The target is a DUF6465 family protein from Clostridium.

Target sequence: MKSKICIQHDGKEVTSNQLLNMFREFWKQTGKKVKDVKNVNLYFVPSQNKCYWIASTFKGEEKGEFEV

Starting binder sequence: GRRRRVIEFTAPPAPPGEPPELVLKASEASPEEAAEAERRRREVLPDELRSPEALRRTSVVALDINLDDESALAYVFRGSGSPIRVTFEIDLD

Here is the predicted structure of the unmutated complex.
Amino acid sequence: MKSKICIQHDGKEVTSNQLLNMFREFWKQTGKKVKDVKNVNLYFVPSQNKCYWIASTFKGEEKGEFEV
Amino acid sequence: GRRRRVIEFTAPPAPPGEPPELVLKASEASPEEAAEAERRRREVLPDELRSPEALRRTSVVALDINLDDESALAYVFRGSGSPIRVTFEIDLD
Repeated sequence: MKSKICIQHDGKEVTSNQLLNMFREFWKQTGKKVKDVKNVNLYFVPSQNKCYWIASTFKGEEKGEFEV
Repeated sequence: GRRRRVIEFTAPPAPPGEPPELVLKASEASPEEAAEAERRRREVLPDELRSPEALRRTSVVALDINLDDESALAYVFRGSGSPIRVTFEIDLD
């Protein structure tokens, strides 16, 4: 079962698909493979228009952020 | 999907002076999963956003995504300011 989440704040809209795609692109730009990630926790902060993340891989957790 | 369920939720802003709180789990999560989401929020946010005052004022939408099947849990940590509206579309097939 798959879910799609739409977030609306202050007249703007961001979806879970958009945030996940931005994470995947950021992850690839660091020279890493998306296949290595089992789970990702995204923390979208609408007031900052930023997303913080924790990626769980086979070798442990990594943290970071990107502008939305 | 041939079948889907749409769930819509609006998280109103927290009243002034109230502590930060989790106001929505967007899918069925155990209390343990919710507590873990709160802990991870505190761990991932920069120091400027970790103070009790900043946590209370800052809305965060946390998504816990399994990349094998793209399933997700969502939690809304409401802050002060504009309300947050969350719409779920769940594919049942």

All structures and effects described here come from computation, and none has been measured in an experiment.

The first step makes two mutations in the binder, A37I in helix 1 and S59P in a loop. A37 only grazes the target's Y43, and S59 brushes its F44, V45 and P46. The pair is predicted to stabilize the complex and becomes the reference, the best design so far and the basis for further mutations. I37 makes a backbone hydrogen bond to Y43, while P59 rests against the target's H9, P46 and S47. Either closer fit could account for the gain.

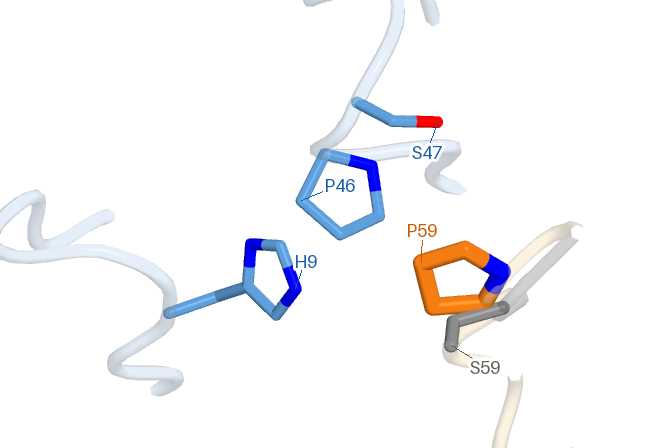
S59P beside the target's H9, P46 and S47, with the old side chain gray, the new one orange and target residues blue. Throughout, dashed lines are the polar contacts of just the one model drawn; the discussion ignores those that don't recur across predictions.

D69R reverses the charge of a loop residue that scarcely reaches the target's K2. The calculation is indifferent, and the reference stays. R69 finds no lasting partner, which suggests that this side chain matters little to the interface.

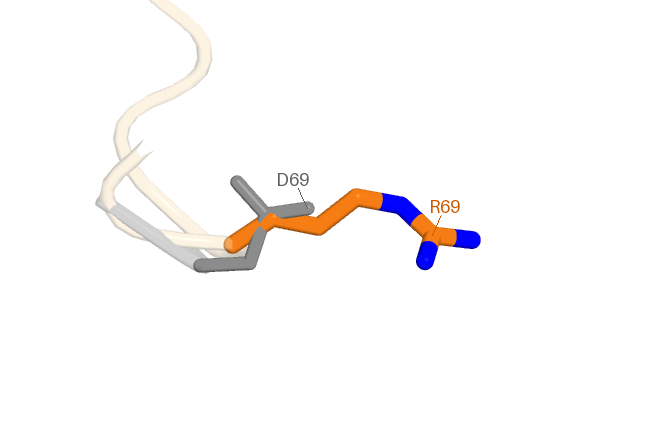
D69R, with no target residue near enough to draw.

P59S restores serine where proline lies against the target's H9, P46 and S47. The reversal is predicted to be tolerated, without improving on the reference. S59 again makes only glancing contacts, so the proline's packing appears dispensable, and A37I may have contributed more to the first gain.

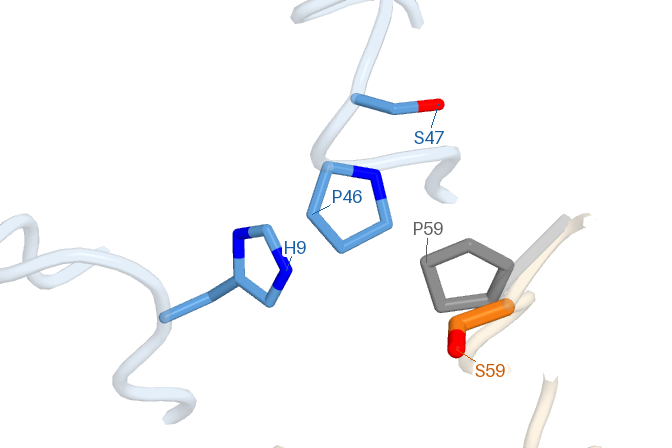
P59S with the target's H9, P46 and S47.

E89Q removes a charge from strand 4, where E89 pairs backbone to backbone with the target's K4. Predicted stability is essentially unchanged, and E89 stays. Glutamine keeps the same hydrogen bond, as expected for a contact made by the main chain.

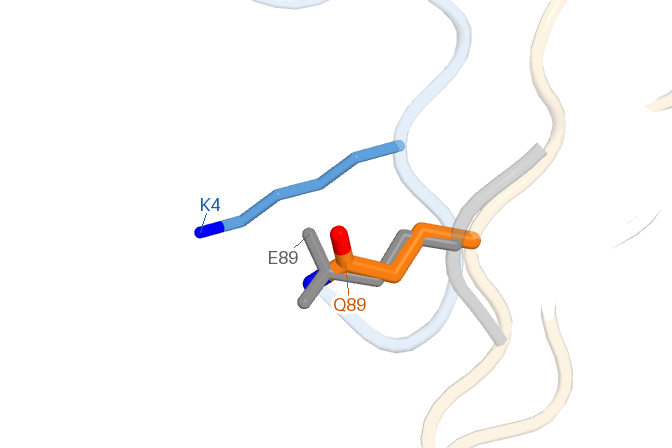
E89Q with the target's K4.

I37V shortens the helix residue that makes a backbone hydrogen bond to the target's Y43. The calculation neither favors nor disfavors it, so isoleucine remains. V37 hardly reaches Y43, suggesting that this bond is not essential.

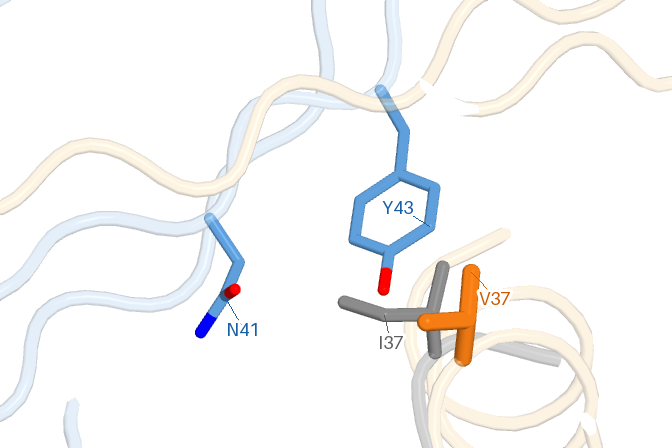
I37V with the target's N41 and Y43.

The next step combines E70K in strand 3 with E89P in strand 4. E70 hydrogen-bonds to the backbone of the target's M1 and K2, and E89 to that of K4. The pair is predicted to be severely damaging and is discarded. The binder shifts, K70 has no steady contact, and P89 leans on the target's S3 without the bond to K4. Proline lacks the amide hydrogen used in strand pairing, a plausible cause, although the charge reversal at 70 may also contribute.

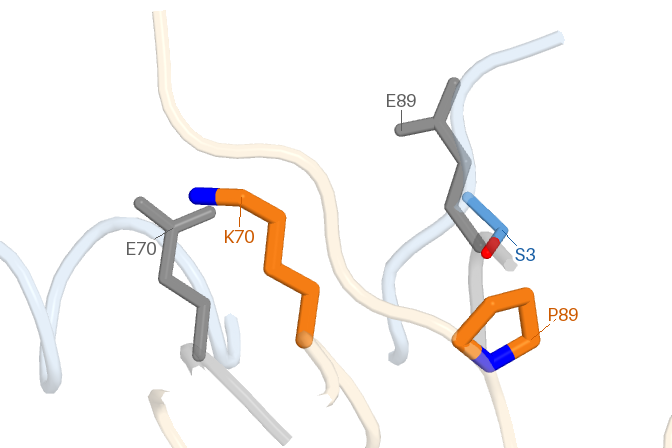
E89P and E70K with the target's S3, the old binder overlaid on the new pose.

A11V in strand 1 and E33A in helix 1 alter residues that have no consistent contact with the target. Together they are favored by the calculation and give the new reference. Neither new side chain engages the target, so contacts do not explain the gain. Valine suits strands and alanine suits helices, which might help the binder's own fold.

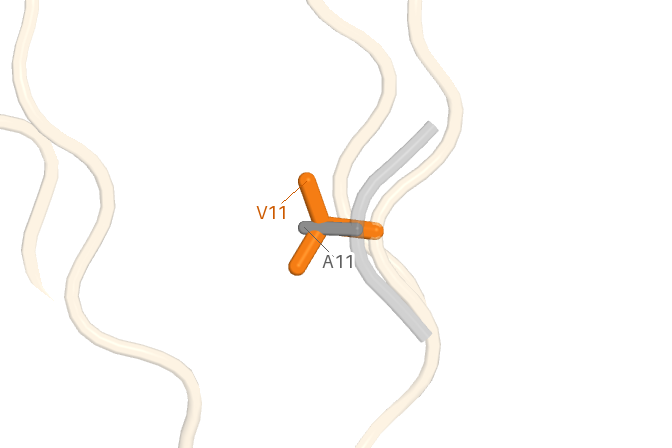
A11V, with no target residue within drawing range.

D64G removes a strand 2 side chain that hydrogen-bonds to the target's N39 and N41. This is predicted to destabilize the complex and is dropped. G64 loses those bonds, and the neighboring I65 loses its packing against the target's L42. Both the missing polar contacts and glycine's flexibility probably weaken this strand's hold.

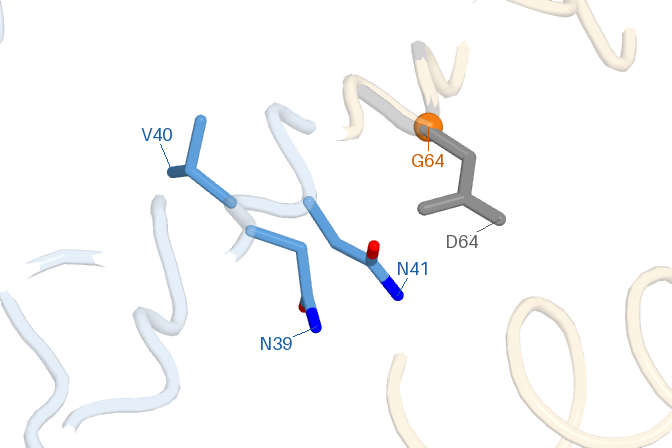
D64G with the target's N39, V40 and N41.

E8I changes a strand 1 residue with no steady target contact, while L92F changes a loop residue lying against the target's M1. The pair is predicted to be tolerated but offers no advance on the reference. I8 gains no partner and F92 still meets M1, so the aromatic ring seems to add little.

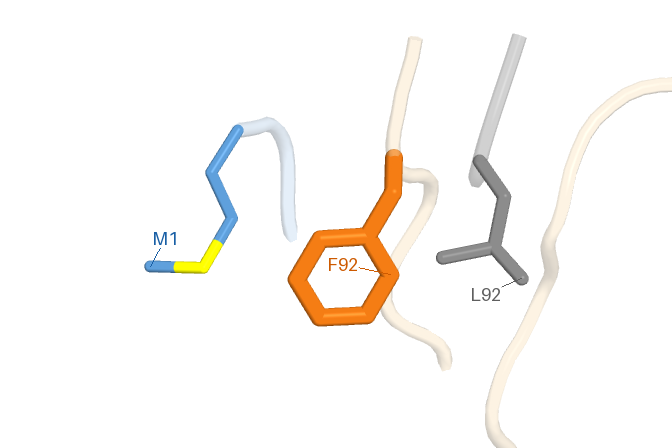
L92F with the target's M1.

L73F enlarges a strand 3 residue that just grazes the target's I5. The calculation sees no real difference, and leucine is retained. F73 makes no lasting target contact, so its extra bulk apparently goes unused.

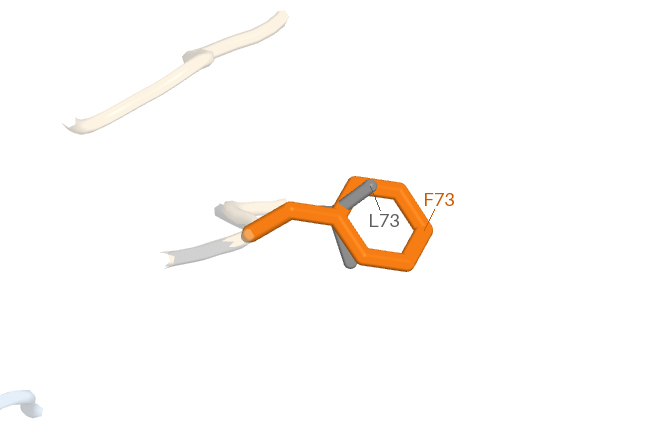
L73F, with no target residue close enough to show.

R41Y in helix 1 comes with T87I in strand 4. R41 lies against the target's Y43, and T87 pairs with the backbone of its C6. The calculation strongly disfavors the combination, which is set aside. Both positions keep their contacts, Y41 adding a backbone hydrogen bond to Y43 and I87 packing against C6. However, the binder's I37 and R40 no longer pack against Y43, and its E43 loses a salt bridge to the target's K63. The helix may be less well seated, though neither mutation can be blamed alone.

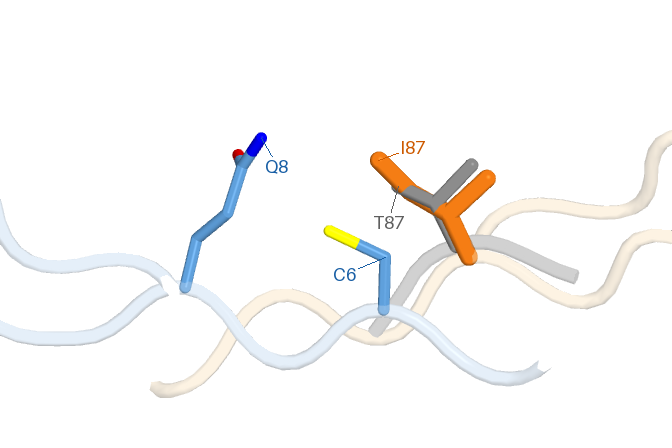
T87I with the target's C6 and Q8.

R40Q and D68Y follow. R40, in helix 1, hydrogen-bonds to the target's N41, lies against Y43 and I54, and forms a salt bridge with E61. The loop residue D68 skims the target's K38. Predicted stability stays about level, and the reference stands. Q40 gives up the salt bridge but keeps the other contacts and adds a hydrogen bond to Y43, while Y68 settles against K38. Gains and losses may cancel.

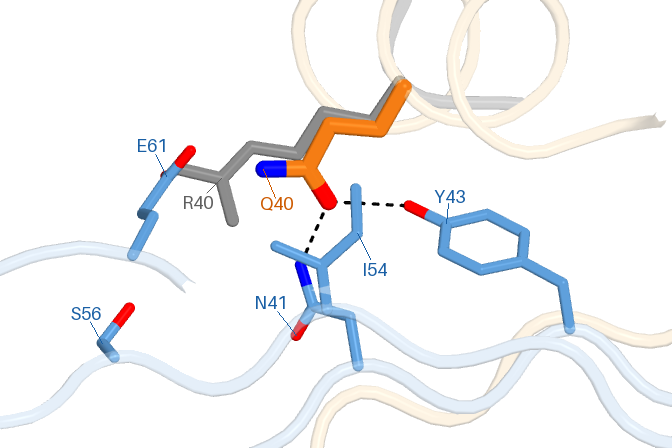
R40Q with the target's N41, Y43, I54, S56 and E61.

F88V and E89R alter neighbors in strand 4, where F88 contacts the target's I5 and E89 pairs with the backbone of K4. The two are predicted to be damaging and are not kept. Both contacts survive, but R89 brings a positive charge close to K4. Since neutral glutamine was tolerated here, repulsion is a reasonable suspect, although the smaller V88 could also cost packing.

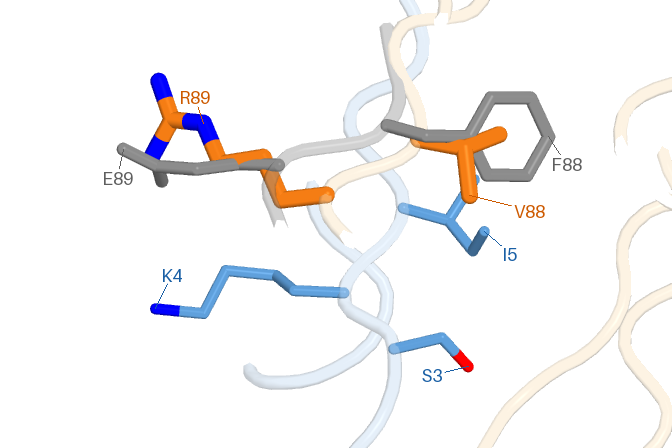
E89R and F88V with the target's S3, K4 and I5.

V44Q and L67N replace two hydrophobic residues. V44, in helix 1, nestles among the target's Y43, Y52, W53 and I54. L67, in a loop, touches its L20 and V37 and pairs with the backbone of K38. This step is predicted to destabilize the complex greatly and is rejected. Q44 trades its packing for hydrogen bonds to the target's N41 and Y43. N67 leaves L20 and adds hydrogen bonds to the target's R24 and the backbone of V34 and V37. Polar groups must shed water to make such bonds, so they probably cannot repay the lost hydrophobic burial.

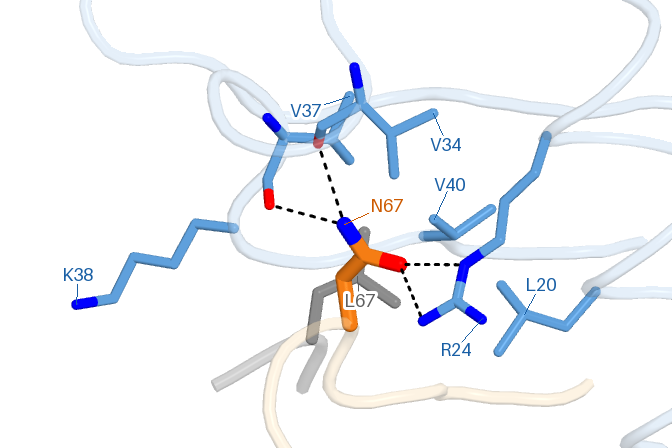
L67N with the target's L20, R24, V34, V37, K38 and V40.

F88Q puts a polar side chain in place of the strand 4 ring that rests on the target's I5. It is predicted to be advantageous and becomes the reference. Q88 still contacts I5 and adds a hydrogen bond to the target's S3, while the binder's E70 gains contact with K2 and backbone pairing with S3. Glutamine seems long enough to preserve packing while offering serine a polar partner.

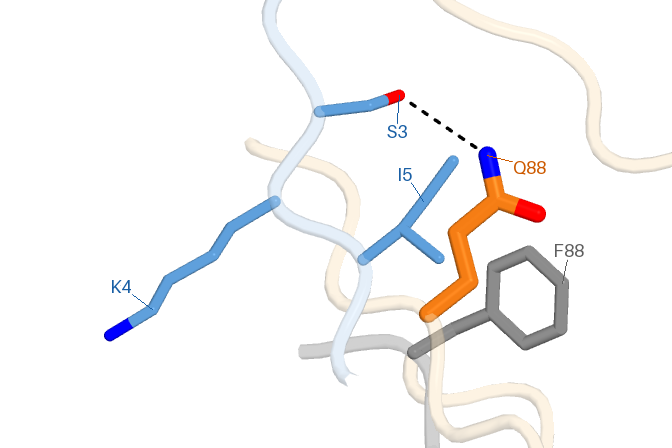
F88Q with the target's S3, K4 and I5.

R41E reverses the charge of the helix residue against the target's Y43, and I84N alters the strand 4 residue against its H9. The pair is heavily disfavored by the calculation and is not carried forward. Both contacts persist, but the binder's R40 loses its packing against Y43, and E70 its recent gains. R41 has now been replaced in two unfavorable pairs, hinting that it supports the helix's placement, though the loss of hydrophobic I84 could matter as much.

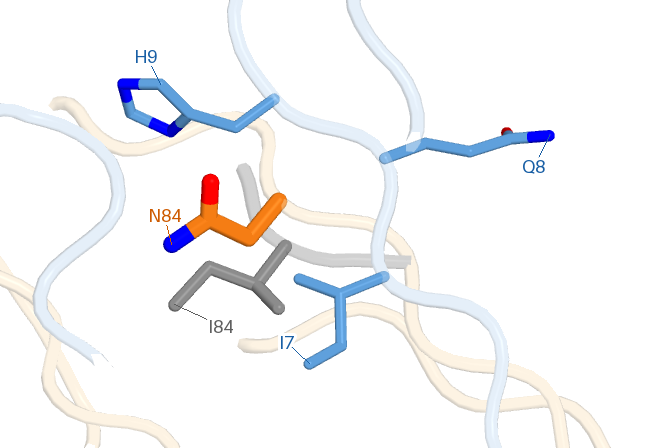
I84N with the target's I7, Q8 and H9.

I65Y enlarges a strand 2 residue that pairs with the backbone of the target's V40 and touches L42. The mutation is predicted to destabilize the complex, so isoleucine stays. Y65 keeps those contacts, hydrogen-bonds to the target's S16 and N39, and reaches L20, while the binder's E70 loses its pairing with S3. The added contacts do not explain the decline, but the ring may be too bulky for this site.

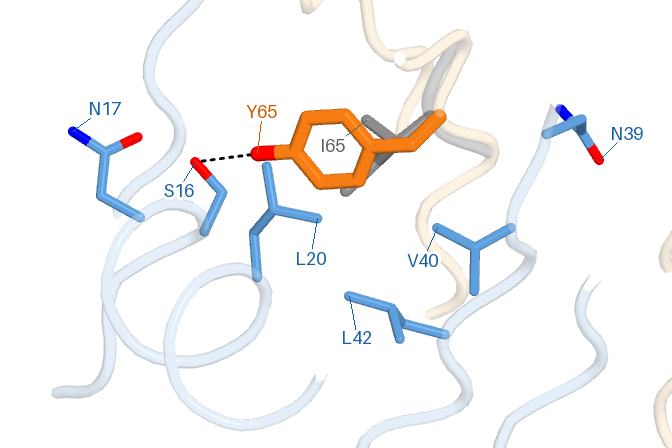
I65Y with the target's S16, N17, L20, N39, V40 and L42.

The best design carries A11V, E33A, A37I, S59P and F88Q. It has a confidently modelled interface and is predicted to form a far more stable complex than the starting binder.

Final binder sequence: GRRRRVIEFTVPPAPPGEPPELVLKASEASPEAAAEIERRRREVLPDELRSPEALRRTPVVALDINLDDESALAYVFRGSGSPIRVTQEIDLD

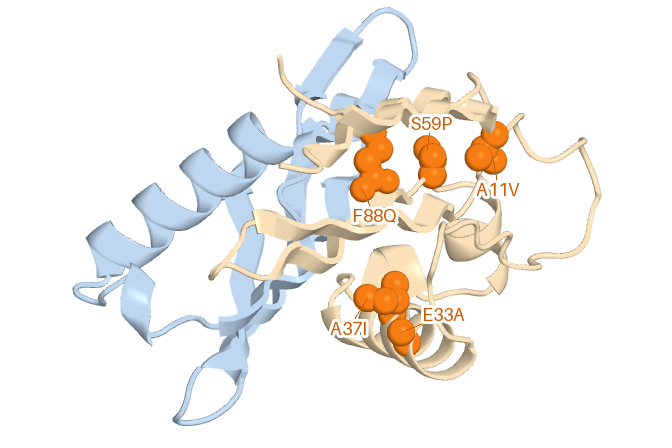
The final complex, with the target pale blue, the binder pale orange and side chains changed from the start as orange spheres.

For this target, the predictions favor a binder that pairs with two stretches of backbone. Binder residues 61 to 67 run along the target's K38 to F44, and residues 85 to 91 along its K2 to Q8. Strand 2 appears best served by a hydrogen-bonding aspartate at 64 and aliphatic side chains at 65 and the nearby 67. Strand 4 benefits from glutamine at 88, between the target's S3 and I5, and accepts glutamate or glutamine at 89.

The best design also lays helix 1 across the target's Y43, Y52 and I54, with hydrophobic V44, arginine at 41 and a long polar side chain at 40. The calculation disfavors glycine at 64 and tyrosine at 65. On the less certain evidence of paired mutations, it also argues against proline or positive charge at 89, lysine at 70, replacing R41, and polar residues at 44, 67 or 84.